# Nanobody designs against an Rrf2 family transcriptional repressor

The surface this nanobody covers brings together a helix end and the charged loop after it, a strand running into a short helix, and the largely hydrophobic stretch at the C-terminus. It belongs to a nitric oxide-sensitive Rrf2 family transcriptional repressor from Alphaproteobacteria. All structures and binding outcomes here are computed predictions, and none has been checked by experiment.

Target sequence: MRLTKFTDYSLRVLMYAAMHEDRLVTIEETAEINAISRAHVKKVVMSLTRQGYLRGQRGRSGGFTLAMHPSQINLGKLIRQTEPDFRLVECLGPDNACALTPVCRLPRMMKRALAAFVAVFDAHTLADAITGKVTL

Starting nanobody (VHH): QVQLVESGGGLVQPGGSLRLSCAASGSTSYLGRMGWYRQAPGEQRESVASMSSVGIIKYADSVKGRFTISRDNAKNTVALQMNSLKPEDTAVYYCHAISYPDGRRYRYWGQGTQVTVSS

Predicted complex (target, then binder):
């Protein structure tokens, strides 16, 4: 199972903003340090701002900061917001055409596995993901 | 609604040491990065050292290896151990903190404490 690039990029953007609480960070610098296109970082920043994780500012060379303390950012909630769905196989989707579905128990197993995966992140915040004792 | 109170400034000879302390009070539930800025006469205020609530530390290049920042999250205090002090470290040192009490980012400043390094 693989998280989307959008989820991965969202986590990287939030971690970078948390490392630099003392100033605005720019889309350009965030794109450079993470080796992500500026267009992708812009989309991620817009989405995270709309969801209340970031706050943008104009007129000061443009940039963004965290809008929430890192301990208030639940990782499970974030992942659910940034993953459009968790379709591991065809039979978990609305357009399931698998002929074995009537006799198959894999969809229930897959739902339980996905729930367990997300439950690990439900117990953690962005603050938990950032190791202490790092000098920048 | 955060108040910052600095202590520990004073006069010291070159090569000497001082320890600054800053205590935060008031609405301290969501304190983020805390640290120290300084301003010499005729100069702009500059960042010296800071530490986030999760332990990410930054130092100005001019103080690396000489200054050490520490923080006690339970007491909402931040301290700066300043060793091998030089005349160019002479400045007013200000405690600084960031807080997120309501989904907005706020900055707070102390009143400042004078540090003078002179023969």

Numbering is sequential along each chain and follows no antibody scheme. In the starting design, the binder's Arg33 in CDR1 and Lys58 in CDR2 meet the charged loop around target Glu21 and Asp22. Binder Val54 lies against target Ala127 and Ile130, while binder Ile57 pairs its backbone with the target's tail. In CDR3, Tyr100 lies between target Glu21 and the segment from Leu66 to His69. Each design is made from, and compared with, the best so far, called the template.

Design 1. K58W, Y59F, Y100N and G103F together make the nanobody far less likely to bind, by the model. No reliable pose emerges, so only the old contacts offer clues. Binder Lys58 forms a salt bridge with target Asp22, which tryptophan cannot replace, and asparagine is too small to cover the surface beneath binder Tyr100. Either loss could matter, but neither is separated from the other substitutions.

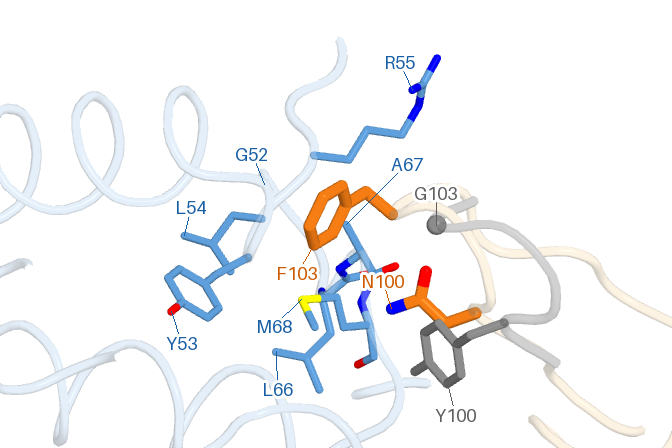
Y100N and G103F are laid onto the earlier pose near target Arg55, Leu66, Ala67 and Met68, with old side chains gray, new ones orange and target residues blue. Dashes in these pictures mark polar contacts in a single prediction; the text counts only contacts that most of the models share.

Design 2. With R107Y alone, binding is predicted to be less likely. Arg107 in CDR3 donates a hydrogen bond to the backbone of target Asp22, whereas tyrosine finds no lasting partner. Packing also changes elsewhere: binder Ile56 trades target Ile130 for Val134, and binder Tyr100 trades target Leu66 for Pro70. The cost may come from this wider rearrangement, and the starting design remains the template.

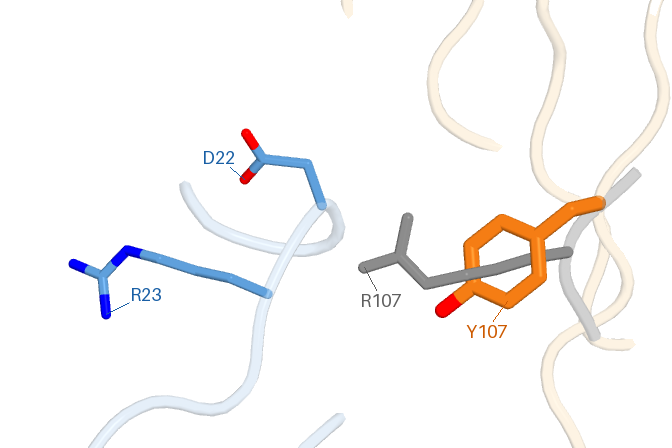
R107Y is shown beside target Asp22 and Arg23.

Design 3. The model rates Y30W, L31I, Y100F and R107K as much less likely to bind, and cannot place the nanobody with confidence. Each substitution is conservative, yet phenylalanine lacks the hydroxyl with which binder Tyr100 can hydrogen-bond to target Glu21. Tryptophan also adds bulk where binder Tyr30 rests on target Gln72. These are possible causes only.

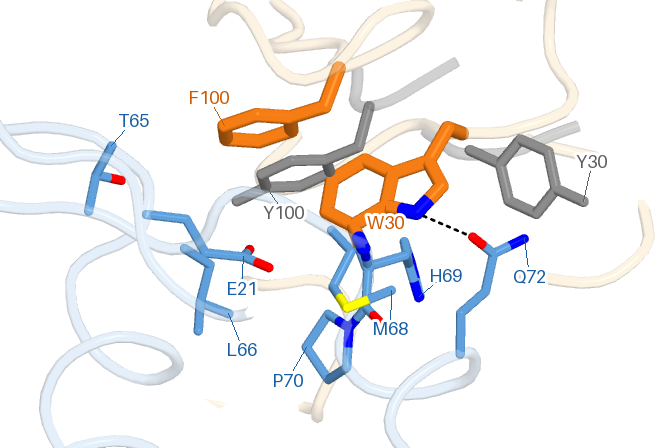
Y100F and Y30W appear with target Glu21, Met68, His69 and Gln72.

Design 4. R104H and R105Y leave the predicted chance of binding about the same. Histidine keeps CDR3 against target Arg55 without the close pairing of positive charges. Tyrosine gives up binder Arg105's hydrogen bond to the target Glu21 backbone and instead lies along target Glu21, Asp22 and Arg23, still touching Thr65. Gains and losses may cancel, and neither substitution is kept.

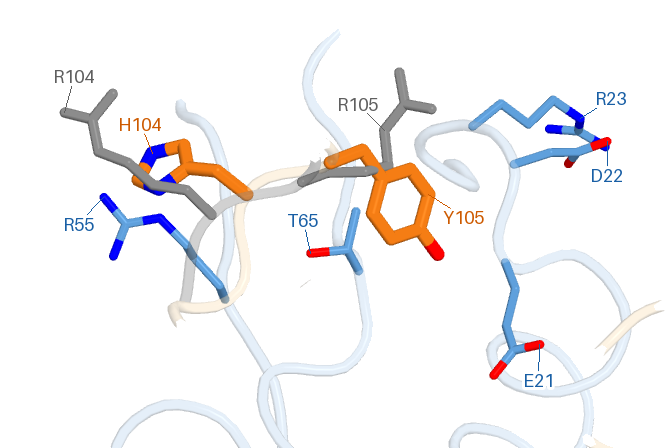
R105Y and R104H are shown near target Glu21, Asp22, Arg23, Arg55 and Thr65, with the old binder laid onto the new pose.

Design 5. G103F on its own is more likely to bind, by the model. Gly103 in CDR3 only grazes target Ala67, while the new ring rests against target Asp22, Arg23 and Thr65. The pose shifts as well: binder Arg33 gains a salt bridge to target Asp22, and binder Ser53 moves its hydrogen bonding from target His69 to Glu21. The benefit could come from the ring's packing or from the new seating. This design becomes the template.

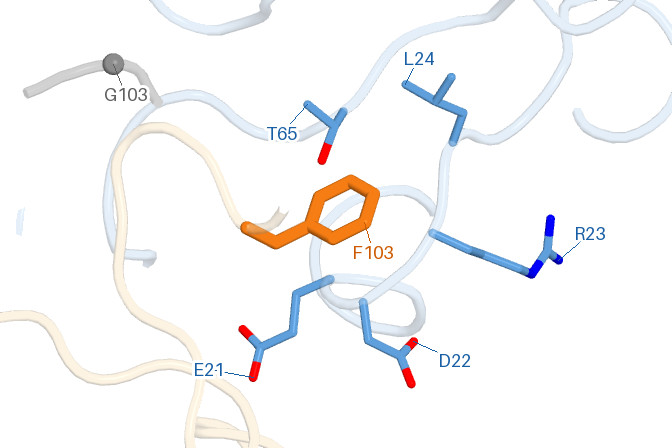
G103F is shown near target Asp22, Arg23 and Thr65, with the old binder laid onto the new pose.

Design 6. Combining K58H with Y100R sharply lowers the modelled likelihood of binding, and no dependable pose is found. Histidine is shorter than lysine and mostly neutral, so it is unlikely to keep the salt bridge to target Asp22. Arginine could in principle pair with target Glu21, but it lacks the ring that binder Tyr100 sets against target Leu66, Met68, His69 and Pro70.

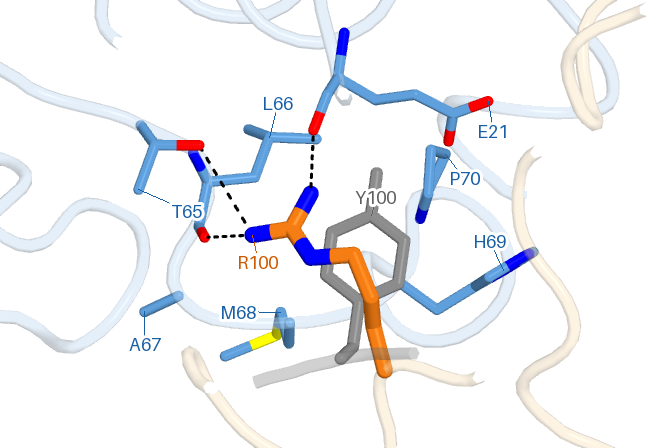
Y100R is drawn with target Glu21 and the segment from Thr65 to Pro70.

Design 7. S29H with Y100I is far less likely to bind in the prediction. Binder position 29 only brushes target His69 with either side chain. Isoleucine at 100 still touches target Glu21, Met68 and His69, but loses the hydrogen bond to Glu21 and the packing against Leu66 and Pro70. Removing the tyrosine is therefore the likelier cause, although it is not tested alone.

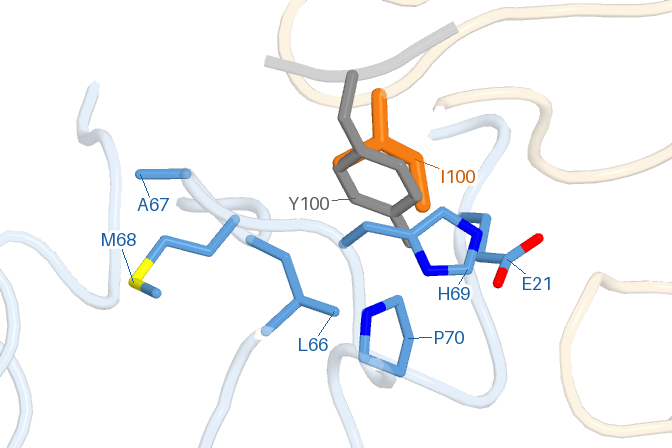
Y100I appears among target Glu21, Leu66, Met68, His69 and Pro70.

Design 8. After L31S, I57W, F103R and R104F, modelled binding is much less likely, with no trustworthy pose to inspect. In the template, binder Ile57 forms backbone hydrogen bonds with target Val134 and Leu136. Its branched side chain favors an extended backbone, and tryptophan might disturb that pairing. The design also removes binder Phe103's ring and the arginine that bonds to target Gln57, so the cause stays open.

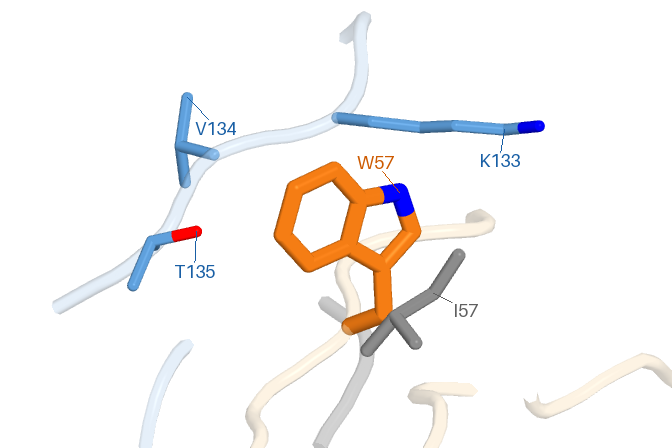
I57W is shown alongside target Lys133, Val134 and Thr135.

Design 9. V54L and I98V give a design about as likely to bind as the template, by the model. Leucine in CDR2 touches the same nonpolar target residues as valine: Pro70, Ala127 and Ile130. Shortening binder Ile98 reduces its packing against target Glu21 and Asp22 to a faint touch on Glu21. The two substitutions may each be neutral or may offset one another, and the template stands.

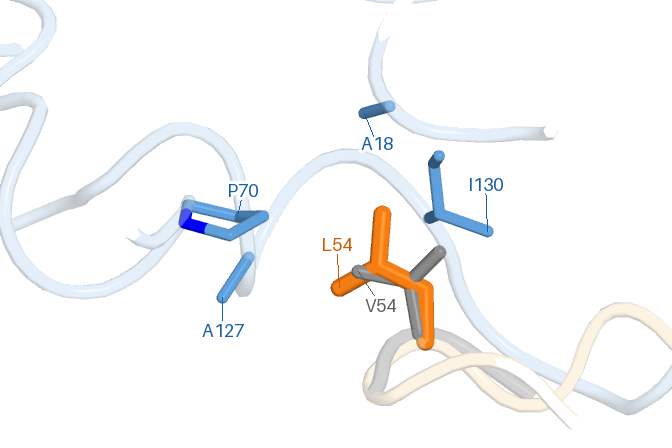
V54L is drawn with target Ala18, Pro70, Ala127 and Ile130.

Design 10. The pair V54P and F103Y lowers the predicted likelihood of binding. Proline keeps target Pro70 and Ile130 but loses Ala127, and it restricts the CDR2 backbone. Tyrosine gains a hydrogen bond to the backbone of target Leu24 while leaving Thr65. The new bond apparently does not repay the lost packing or added constraint, and both substitutions are dropped.

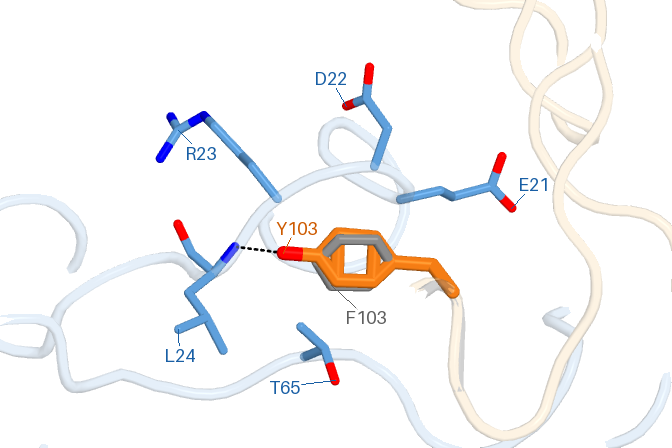
F103Y appears beside target Asp22, Arg23, Leu24 and Thr65.

Design 11. V54L with D102N makes binding more likely, by the model. Leucine again covers target Pro70, Ala127 and Ile130. Binder Asp102 scarcely reaches target Arg55, and asparagine has no stable contact. Elsewhere, binder Arg33, Ser53 and Lys58 regain hydrogen bonds to target Met19, His69 and His20 respectively, as Ser53 lets go of target Glu21. The substituted residues' own contacts do not explain the gain, and design 9 cautions against crediting leucine alone. Both substitutions join Phe103 in the template.

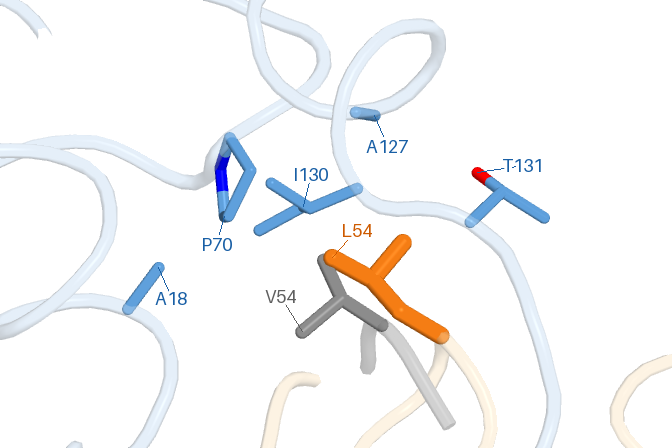
V54L is shown among target Ala18, Pro70, Ala127, Ile130 and Thr131.

Design 12. Y30R, L54I, F103R and R104E yield a nanobody that the model finds less likely to bind. Glutamate at 104 turns a like-charge encounter with target Arg55 into a salt bridge, but isoleucine at 54 loses target Pro70. Binder Phe103, which in this template lies on target Met68 and Gln72, gives way to an arginine that keeps Met68 and bonds to the target Gln51 backbone. Binder position 30 retains its partners. The favorable charge pair is not enough to carry this combination.

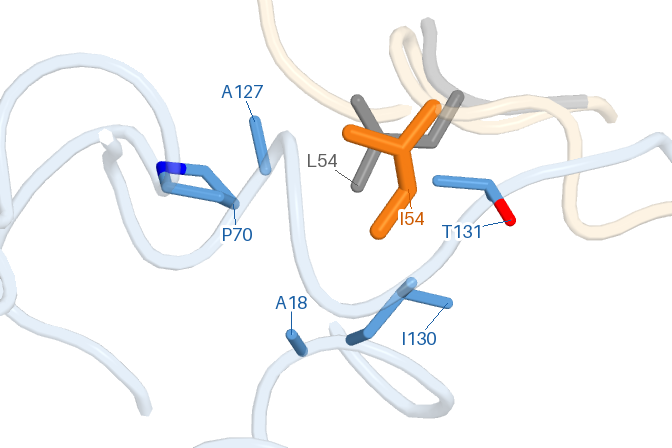
L54I is drawn near target Pro70, Ala127 and Ile130.

Design 13. The single substitution L54W makes predicted binding far less likely. Tryptophan hydrogen-bonds to the backbone of target Ala18 and spreads onto Glu21, Leu66 and His69, but leaves Ala127. Binder Arg33 also loses its bond to target Met19. The ring is probably too large for this site, intruding on surface that binder Tyr100 already uses. Leucine stays in the template.

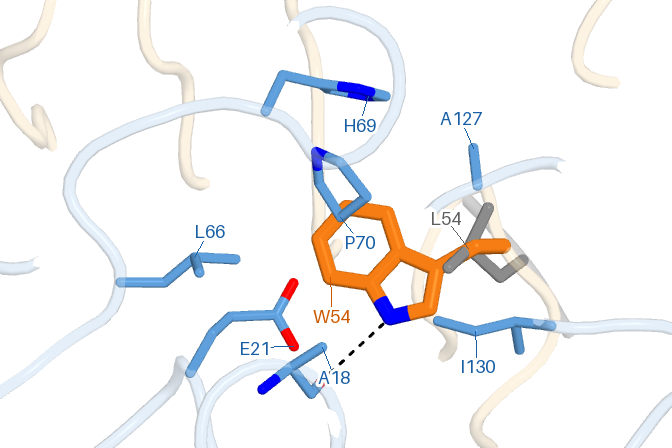
L54W appears with target Ala18, Glu21, Leu66, His69, Pro70, Ala127 and Ile130.

Design 14. S53D, P101A, F103G and R107Q together raise the modelled likelihood of binding. Binder Asp53 keeps the hydrogen bond to target His69, despite lying near the like charge of Glu21. Binder position 101 has no steady partner before or after, and restoring Gly103 gives up packing on target Met68 and Gln72. Glutamine at 107 loses the bond to the target Asp22 backbone, but binder Arg105 takes it over. A resettling of CDR3 may explain what the direct contacts do not. All four substitutions enter the template.

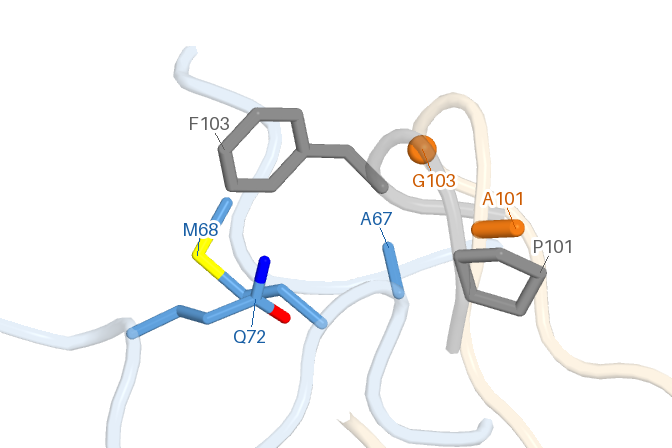
F103G and P101A are shown near target Ala67, Met68 and Gln72.

Design 15. The reversion D53S leaves binding about as likely as before, by the model. Serine bonds to target His69 just as aspartate does, without bringing a negative charge near Glu21. This suggests that the gain in design 14 comes from its CDR3 substitutions. Binder Arg105 loses its bond to target Asp22 here, so that bond also seems dispensable. The template keeps Asp53.

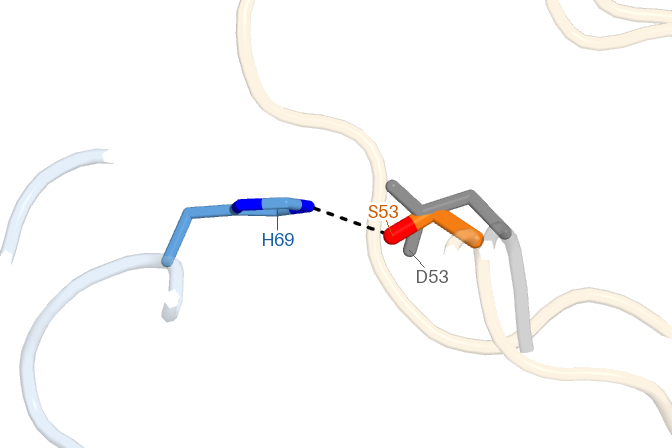
D53S is drawn beside target His69.

Design 16. With Y30L, M51Y, G55Q and Y100H, the computed chance of binding falls steeply and the pose becomes uncertain. Binder Gly55 makes a backbone hydrogen bond with target Val134, in a geometry that glutamine may not adopt easily. Histidine at 100 lacks tyrosine's reach toward target Glu21. Neither explanation can be separated from the changes at binder positions 30 and 51.

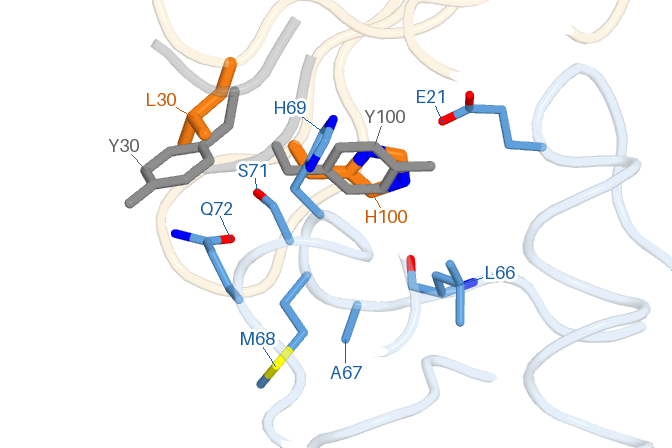
Y100H and Y30L appear with target Glu21, Leu66, Met68, His69 and Gln72.

The best overall is design 14, which the model rates far more likely to bind than the starting nanobody, with a confidently predicted interface. It carries S53D, V54L, P101A, D102N and R107Q, and position 103 is back to glycine.

Final sequence: QVQLVESGGGLVQPGGSLRLSCAASGSTSYLGRMGWYRQAPGEQRESVASMSDLGIIKYADSVKGRFTISRDNAKNTVALQMNSLKPEDTAVYYCHAISYANGRRYQYWGQGTQVTVSS

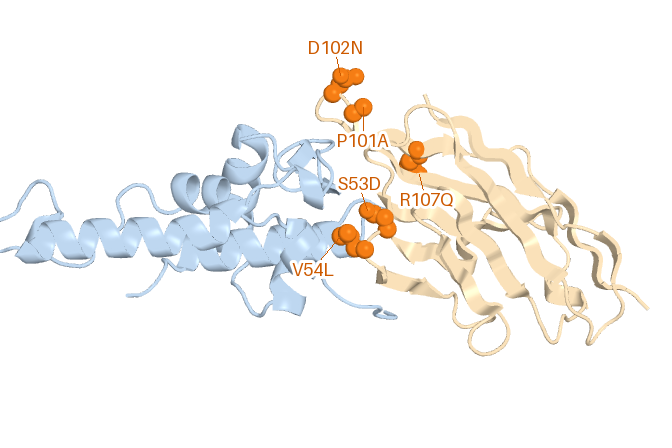
The final complex is shown with the target pale blue, the binder pale orange and the side chains that differ from the start as orange spheres.

The predictions favor a binder that keeps Tyr100, with its ring against target Leu66 to His69 and a hydrogen bond to Glu21. Every design that replaces it fares far worse, though always with other substitutions present. Binder position 54 suits a medium aliphatic side chain, leucine or valine, that spans target Pro70, Ala127 and Ile130. The favored designs also retain binder Gly55, Ile56 and Ile57 along the target's tail, and the positive Arg33 and Lys58 at its acidic loop, although none of these is tested alone.

There is more freedom at binder position 53, where serine and aspartate both bond to target His69, and in CDR3 beyond Tyr100. Choices there depend on context: Phe103 helps one template yet is absent from the best design. The predictions argue against tryptophan at 54, tyrosine at 107, and trading established packing for an extra polar contact.